# Nanobody mutants on the helical surface of FliT

The nanobody covers a largely helical surface of the flagellar protein FliT from Paenibacillus, where a hydrophobic patch lies between a cluster of acidic residues and a lysine. All structures and binding changes described here are computed predictions, not measurements.

Target sequence: MHDIRKRIATYDEMIDLCQQYILEIKDHEWQDSTFLLFVEKWDQLKESISSADAGVLTKEERNQEAVRCQTLQVLYQSIIDRIERQISQLGSQVQGVRQSKTIMNAYQGMGRVDQVAYYFDEKK

Starting nanobody: QLQLVESGGGLVQAGGSMRLSCAASGSIALDFVGWHRQAPGKQRELVAAIGPSGTKYDDSVKGRFTISRDNTKNTVYLQMNSLKVEDTAVYYCARLVVDGNVTEYWGQGTQVTVSS

Folding the sequences together gives this model.
Amino acid sequence: MHDIRKRIATYDEMIDLCQQYILEIKDHEWQDSTFLLFVEKWDQLKESISSADAGVLTKEERNQEAVRCQTLQVLYQSIIDRIERQISQLGSQVQGVRQSKTIMNAYQGMGRVDQVAYYFDEKK
Amino acid sequence: QLQLVESGGGLVQAGGSMRLSCAASGSIALDFVGWHRQAPGKQRELVAAIGPSGTKYDDSVKGRFTISRDNTKNTVYLQMNSLKVEDTAVYYCARLVVDGNVTEYWGQGTQVTVSS
Repeated sequence: MHDIRKRIATYDEMIDLCQQYILEIKDHEWQDSTFLLFVEKWDQLKESISSADAGVLTKEERNQEAVRCQTLQVLYQSIIDRIERQISQLGSQVQGVRQSKTIMNAYQGMGRVDQVAYYFDEKK
Repeated sequence: QLQLVESGGGLVQAGGSMRLSCAASGSIALDFVGWHRQAPGKQRELVAAIGPSGTKYDDSVKGRFTISRDNTKNTVYLQMNSLKVEDTAVYYCARLVVDGNVTEYWGQGTQVTVSS
């Protein structure tokens, strides 16, 4: 089963998710629940992007995927930078110790930008 | 370089309709483009946005406002129906562009005034 259109749609959903989250964390005070929901949705979409290889992709199809992968890497890095800033801020609060552990566990499960890029390149 | 050109604002009576347009230079197909508003004395808030896969609306405008996109003209529209006095604000088009960084570009704003 060749699913390049499904892969593109999944990339677009991931781009939407990242863009919405970037605006959410810019415009509102940090909420653990919003972050944890983002991680859950990101993981679901990442797992669903595994594909039956379409065999030979057209040049246009490869370019469409490449542009989306590049866009996602930049968006994801921006999110990681914001999360790391929040983690640094939480580490100095007594109540934040438990919340920091929960956030740290979820953050460690997300993967780094270079791991995300390797995953996408492997699927090419 | 100017990235966004807004049009369509003005004065309208409550219950009326108005359409705002935001024309971008270059492709918006993978961009998050949204309308924000700022009423006097209030914080700027996201009203509606459109991305590659879907749309988002503030609860205060759901069912009344519709955002849409024409990718061949690189233009985003905000159709505003059943306007209320509390919709009075300066409306800004904003574009989240990804090209090595995530950068936010803003239009100059257009006044929407809803009179009772």

Numbering runs sequentially along each chain, not by an antibody scheme. In the starting design, our first lead, Phe32 of CDR1 rests on FliT's Gln19, Gln20 and Leu23. CDR2 brings Pro52 and Ser53 to the target's acidic Asp12, Glu13 and Asp16. In CDR3, Leu96 meets FliT's Gln19, Val98 and Val102 cover the patch around its Val74 and Leu75, and Glu104 forms a salt bridge with its Lys26.

## 1. F32Y, S53K, L96S, N101M

With F32Y, S53K, L96S and N101M, predicted affinity falls sharply. The mutant cannot be placed reliably, so its contacts are unknown. Ser96 offers less surface than the leucine that met FliT's Gln19, and Lys53 may be awkward to fit despite its acidic neighbours, but no single mutation can be blamed.

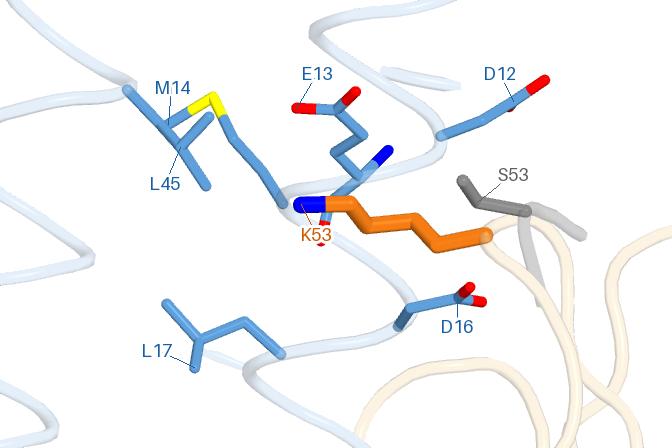
S53K overlaid on the lead's pose near FliT's Asp12, Glu13 and Asp16, with the old side chain gray, the new one orange and target residues blue. Dashes in these pictures mark polar contacts in a single prediction; the discussion ignores those that don't recur across predictions.

## 2. F32D, S53N, V98L, V102Q

Combining F32D, S53N, V98L and V102Q is predicted to weaken binding greatly. No dependable structure emerges. A charge replaces the ring that covered FliT's Leu23, and a polar amide replaces the valine against its Ile22, Val74 and Leu75. Either could plausibly spoil hydrophobic packing.

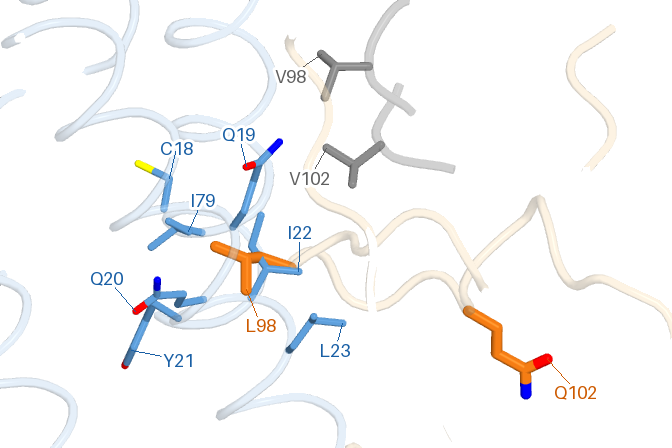
V98L and V102Q overlaid on the lead's pose, with FliT's Gln19, Ile22, Leu23 and Ile79.

## 3. V98M

V98M alone is predicted to destabilize the complex severely. The binder's compact Val98 sits against FliT's Thr71, Val74 and Leu75, whereas the methionine mutant has no well-defined binding mode. A long, flexible chain may fit poorly here even though it is hydrophobic.

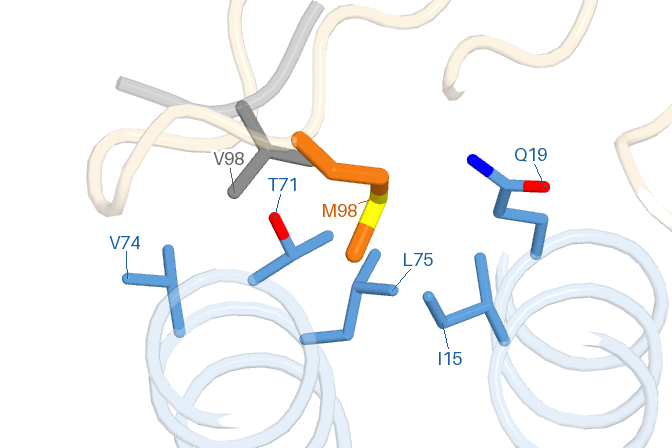
V98M superimposed on the lead's pose beside target Thr71, Val74 and Leu75.

## 4. L30Y, D31E

The CDR1 pair L30Y and D31E leaves predicted affinity about the same and is not kept. Leu30 only grazes FliT's Gln19, Val67 and Arg68, and Tyr30 is similarly loose against its Val67, Arg68 and Thr71. Glu31 loses the faint contact Asp31 had with target Gln19. Both binder positions appear peripheral.

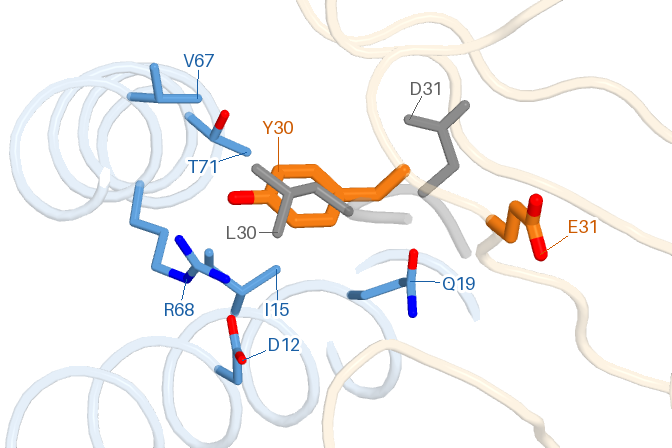
L30Y and D31E with target Gln19, Val67, Arg68 and Thr71.

## 5. N101W

Predicted affinity is lower with N101W. Asn101 in CDR3 merely brushes FliT's Val74, yet with tryptophan the nanobody's placement becomes uncertain. That marginal contact does not explain the loss; the bulky ring may disturb the loop.

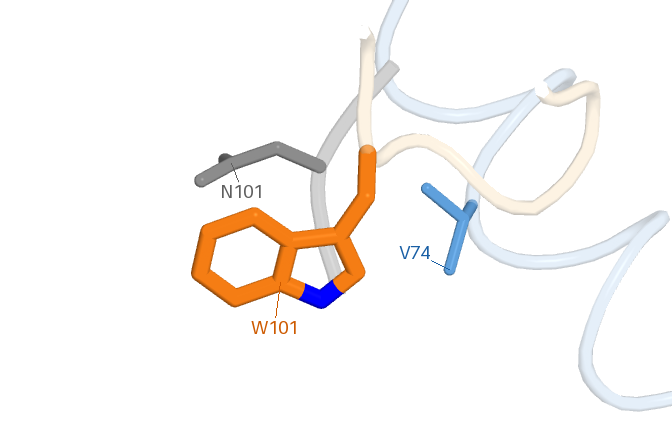
N101W overlaid on the lead's pose next to target Val74.

## 6. V98L

V98L is expected to hurt binding. Valine's packing against FliT's Thr71, Val74 and Leu75 gives way to a complex too uncertain to interpret. Leucine is longer and branches farther from the backbone, which this lead's CDR3 may not readily accommodate.

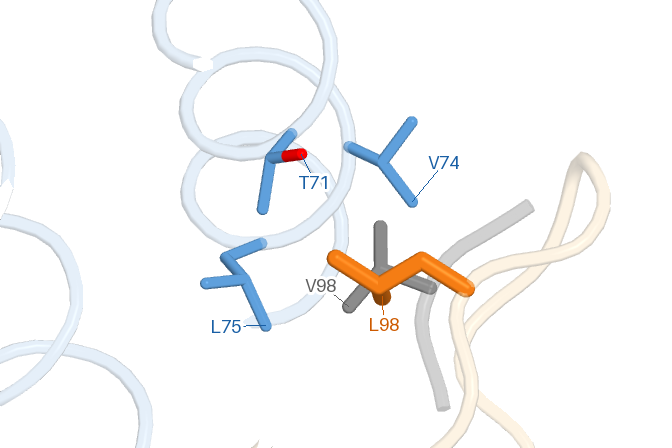
V98L beside target Thr71, Val74 and Leu75.

## 7. L30W, V98I, G100Y, V102Y

With L30W, V98I, G100Y and V102Y, predicted affinity is far lower, and no reliable arrangement is found. Every mutation adds bulk. Leu30 and Gly100 hardly reach the target, but the two valines lie directly on its Val74 and Leu75, so crowding there is one possible cause.

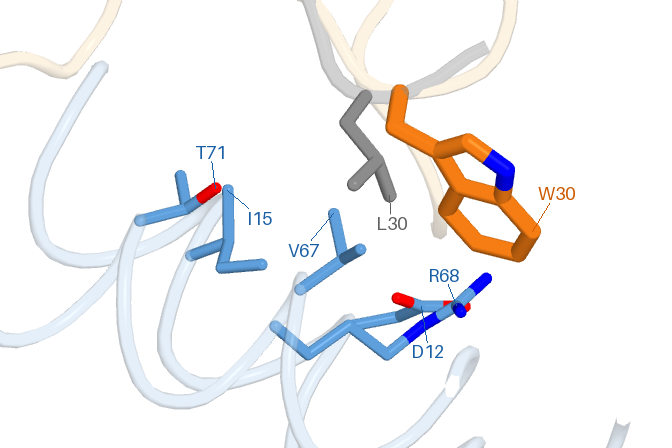
L30W overlaid on the lead's pose near target Val67, Arg68 and Thr71.

## 8. L30S, F32Y, P52I, L96Q

With L30S, F32Y, P52I and L96Q, predicted affinity rises, and this mutant becomes the current lead. Tyr32 keeps phenylalanine's contacts and adds FliT's Asp16. Ile52 still meets target Asp12, reaches Ile15 and makes a backbone hydrogen bond to Asp16. Gln96 shifts from target Gln19 to Leu23, while Ser30 has no lasting contact. The binder's unchanged Lys56 now lies against FliT's Gln20 and forms a salt bridge with its Glu24.

Replacing proline frees a backbone NH, which could suit this acidic surface, although the four mutations are not separated.

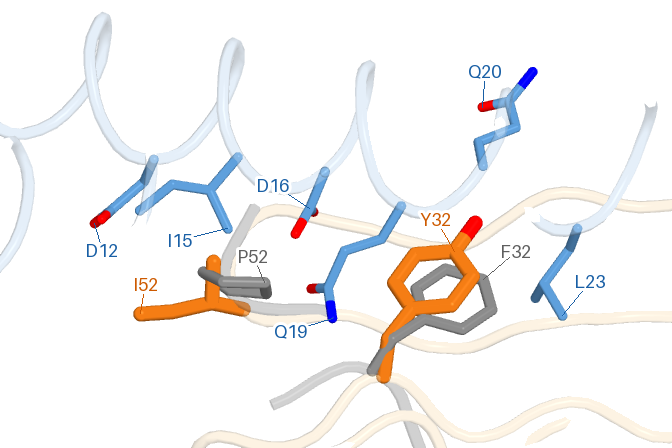
F32Y and P52I with target Asp12, Ile15, Asp16, Gln19, Gln20 and Leu23.

## 9. Y32I, S53D

Y32I with S53D is predicted to weaken binding greatly, leaving no trustworthy geometry. The binder loses the ring spanning FliT's Asp16 to Leu23. It also puts a carboxylate where Ser53 met the target's Asp12, Glu13 and Asp16, so charge repulsion may contribute.

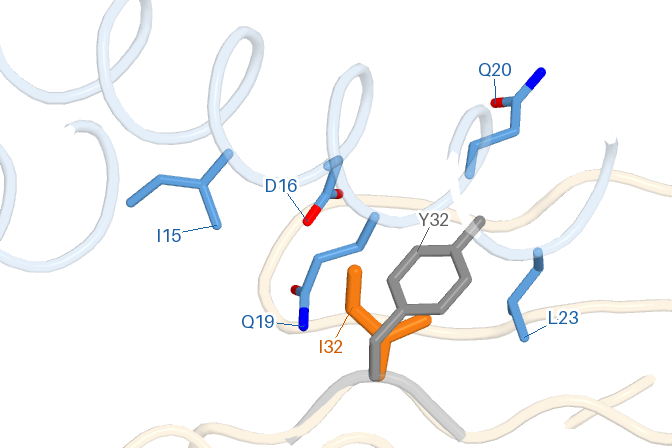
Y32I superimposed on the lead's pose near target Asp16, Gln19, Gln20 and Leu23.

## 10. G51Y, I52Y, K56H, G100F

G51Y, I52Y, K56H and G100F together leave predicted affinity essentially unchanged, so the current lead stays. Tyr51 covers FliT's Asp16, Gln19 and Gln20, where glycine only skimmed Asp16. Tyr52 retains isoleucine's contacts and adds target Arg68 and a backbone hydrogen bond to Gln19. Phe100, like glycine, scarcely reaches target Val74.

Meanwhile, His56 gives up lysine's contacts, Tyr32 leaves FliT's Gln20 and Gln96 leaves its Leu23. The gains and losses seem to cancel.

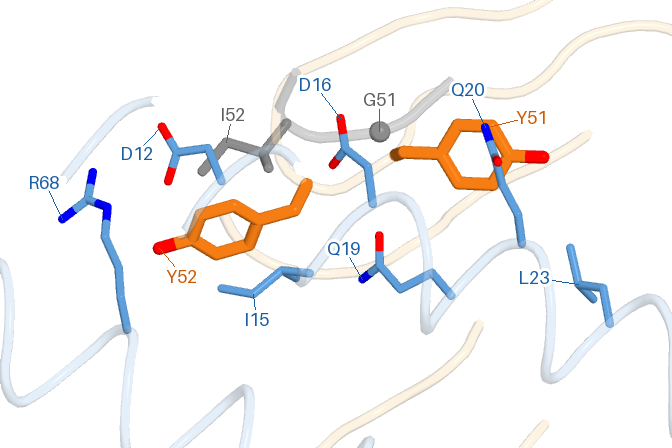
I52Y and G51Y with target Asp12, Asp16, Gln19, Gln20 and Arg68.

## 11. S53H

S53H makes little difference to predicted affinity and is not carried forward. Like serine, histidine meets FliT's Asp12, Glu13 and Asp16 and keeps the backbone hydrogen bond to Asp16, a bond that needs no particular side chain. The salt bridge from binder Lys56 to target Glu24 disappears, suggesting that it is dispensable.

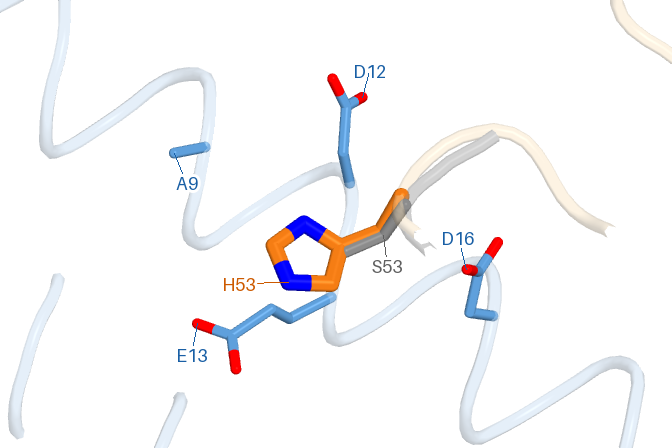
S53H beside target Asp12, Glu13 and Asp16.

## 12. Y32D, N101F

The pair Y32D and N101F is predicted to destabilize the complex strongly, and the new contacts cannot be resolved. Asp32 removes the ring and would bring negative charge near FliT's Asp16. Phe101 puts an aromatic group at the fringe by target Val74, where tryptophan was unfavorable. Both may contribute.

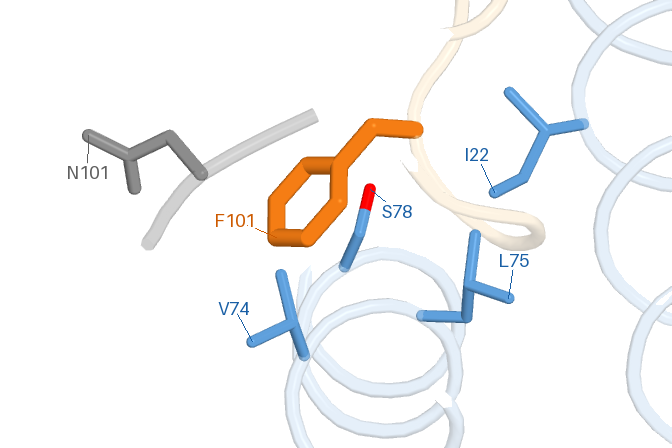
N101F overlaid on the lead's pose with target Ile22, Val74, Leu75 and Ser78.

## 13. Y32I

With Y32I alone, predicted affinity falls. Isoleucine still touches FliT's Gln19, Gln20 and Leu23 but no longer its Asp16. Binder Val102 also loses target Ile22, although Gln96 gains a hydrogen bond to the backbone of target Gln19. A broad ring seems to cover this helix better than a branched chain. The larger drop in mutant 9 suggests that S53D added its own penalty.

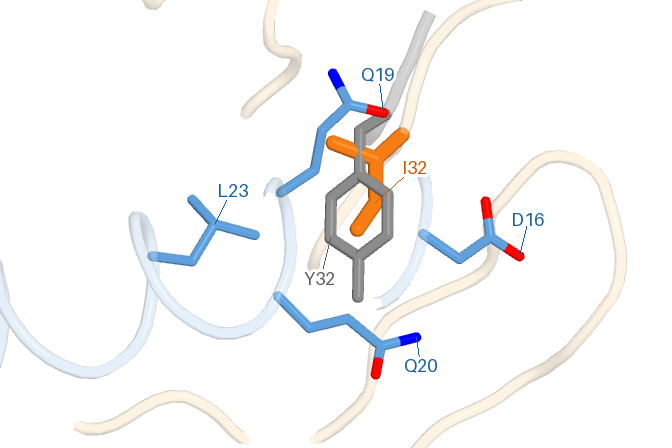
Y32I with target Asp16, Gln19, Gln20 and Leu23.

## 14. K56Y, G100F

K56Y with G100F is expected to hurt binding badly. The mutant has no settled position on FliT. Tyrosine cannot reproduce lysine's salt bridge to target Glu24, and phenylalanine may restrict the loop near target Val74. However, mutant 10 tolerates both G100F and the loss of lysine, so the contacts leave this drop unexplained.

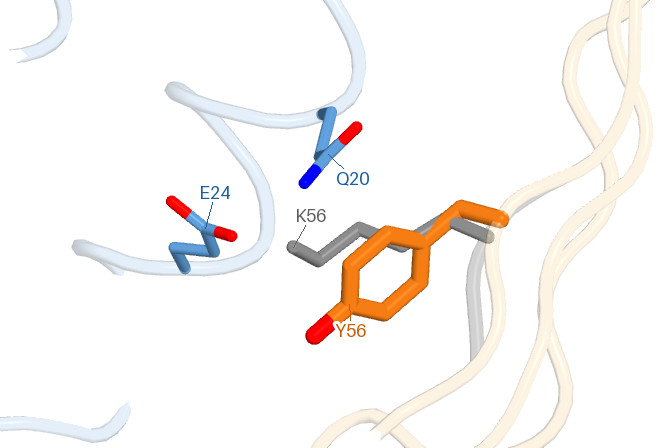
K56Y near target Gln20 and Glu24.

## 15. Y32N, S53R

For Y32N with S53R, predicted affinity is much lower, and the modelled complex is unreliable. Asparagine is probably too small and polar to replace tyrosine's packing from FliT's Asp16 to Leu23. Arginine complements the charge of the acidic cluster that Ser53 contacts, but any benefit is insufficient in this pairing.

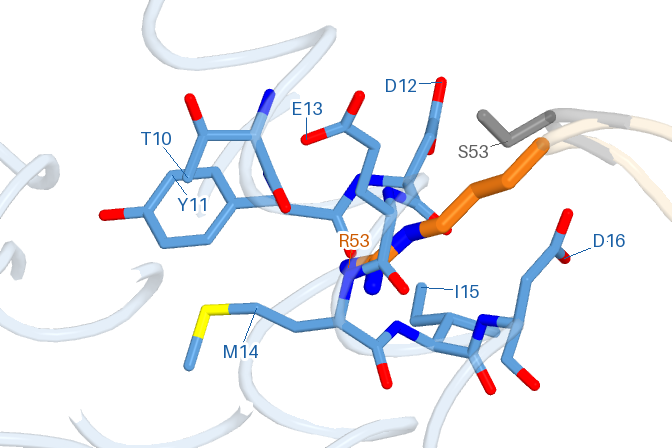
S53R overlaid on the lead's pose near target Asp12, Glu13 and Asp16.

## 16. Y32F, Q96L

Y32F and Q96L, which restore the starting residues, are predicted to strengthen binding, and both enter the current lead. Phe32 keeps all of tyrosine's packing partners, so the hydroxyl appears unnecessary. Leu96 touches FliT's Gln19 and Ile22 as well as the Leu23 that glutamine reached, plausibly a better match for this mostly nonpolar spot.

The framework also engages: His36 meets target Leu23, Gln43 meets target His28, and Arg44 forms a salt bridge with target Asp27. Binder Gly54 loses its backbone hydrogen bond to FliT's Asp16, and Lys56 its bridge to FliT's Glu24.

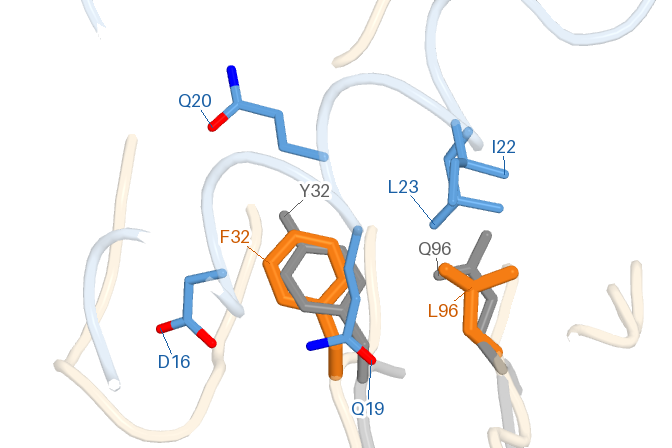
Y32F and Q96L with target Asp16, Gln19, Gln20, Ile22 and Leu23.

## 17. V98L

When V98L is made in this lead, predicted affinity is higher, and the mutation is kept. Valine touched FliT's Val74 and Leu75; leucine rests on Leu75 alone. Binder Val102 leaves target Val74 and gains a backbone hydrogen bond to target Arg82, hinting that CDR3 settles differently.

The same mutation was unfavorable in mutant 6. The two backgrounds differ only by L30S and P52I, so one or both evidently change what position 98 can accept.

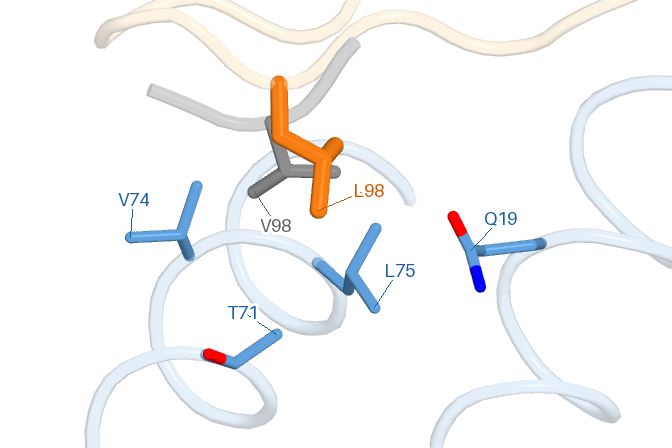
V98L with target Gln19, Thr71, Val74 and Leu75.

## 18. D31N, F32V, I52L, L98V

With D31N, F32V, I52L and L98V, predicted affinity falls steeply. Val32 gains a backbone hydrogen bond to FliT's Gln19 but loses its Leu23. Leu52 adds target Ile15, Val98 spreads onto target Thr71 and Val74, and Asn31 grazes target Gln19.

In the framework, His36 loses its packing and hydrogen bond with FliT's Asp27, and Gln43 its bond to FliT's Gln31, while new contacts form with the target's Leu23, Glu24 and His28. Removing the ring and reversing V98L are likely contributors, though neither is isolated here.

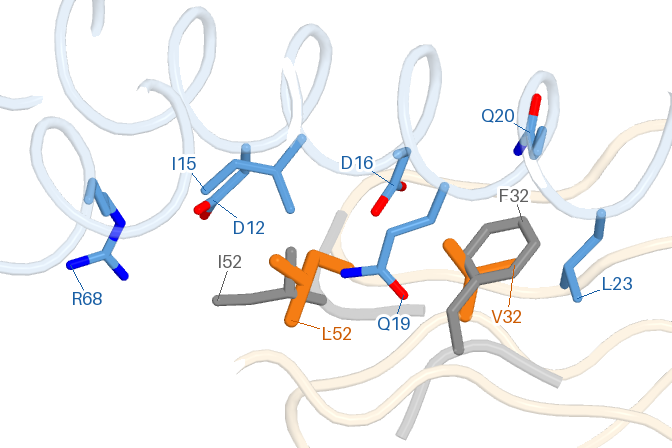
F32V and I52L with target Asp12, Ile15, Asp16, Gln19 and Leu23.

## What FliT wants from a binder

Mutant 17 is the best design overall. It differs from the start by L30S, P52I and V98L, and its predicted affinity is far higher, with a confidently modelled interface.

Final nanobody: QLQLVESGGGLVQAGGSMRLSCAASGSIASDFVGWHRQAPGKQRELVAAIGISGTKYDDSVKGRFTISRDNTKNTVYLQMNSLKVEDTAVYYCARLVLDGNVTEYWGQGTQVTVSS

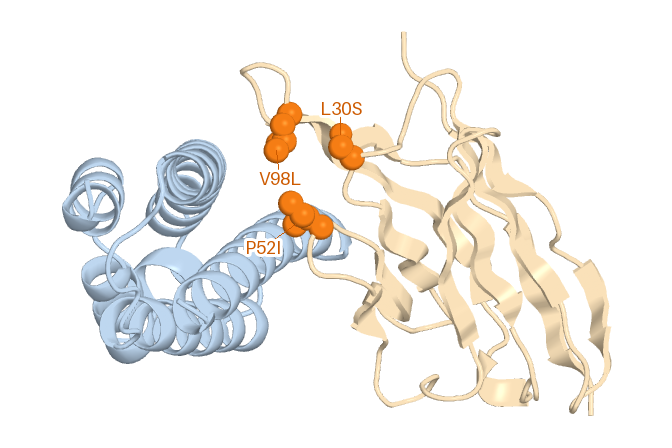
The whole final complex, with FliT pale blue, the nanobody pale orange and side chains that differ from the start as orange spheres.

The predictions favor an aromatic ring at binder position 32, lying across FliT's Asp16, Gln19, Gln20 and Leu23. In CDR3 they favor aliphatic side chains: Leu96 against the target's Gln19 and Ile22, and Leu98 and Val102 against its Leu75. Position 98 depends on context, preferring valine in the starting design and leucine alongside Ser30 and Ile52.

At the acidic cluster, the favored Ile52 and Ser53 make backbone hydrogen bonds to FliT's Asp16, and histidine is tolerated at 53. Across the site, binder Glu104 pairs with target Lys26 and Arg82, and binder Arg44 with target Asp27, while the framework's His36 and Trp106 flank target Leu23. These binder residues are never varied, so their value is inferred from the structure alone.

The predictions argue against non-aromatic residues at 32, methionine at 98, tryptophan at 101 and probably negative charge at 53. Polar or bulky replacements for Val102 are also suspect, although they appear only in combinations. Extra bulk at the edge of the interface brings no predicted gain.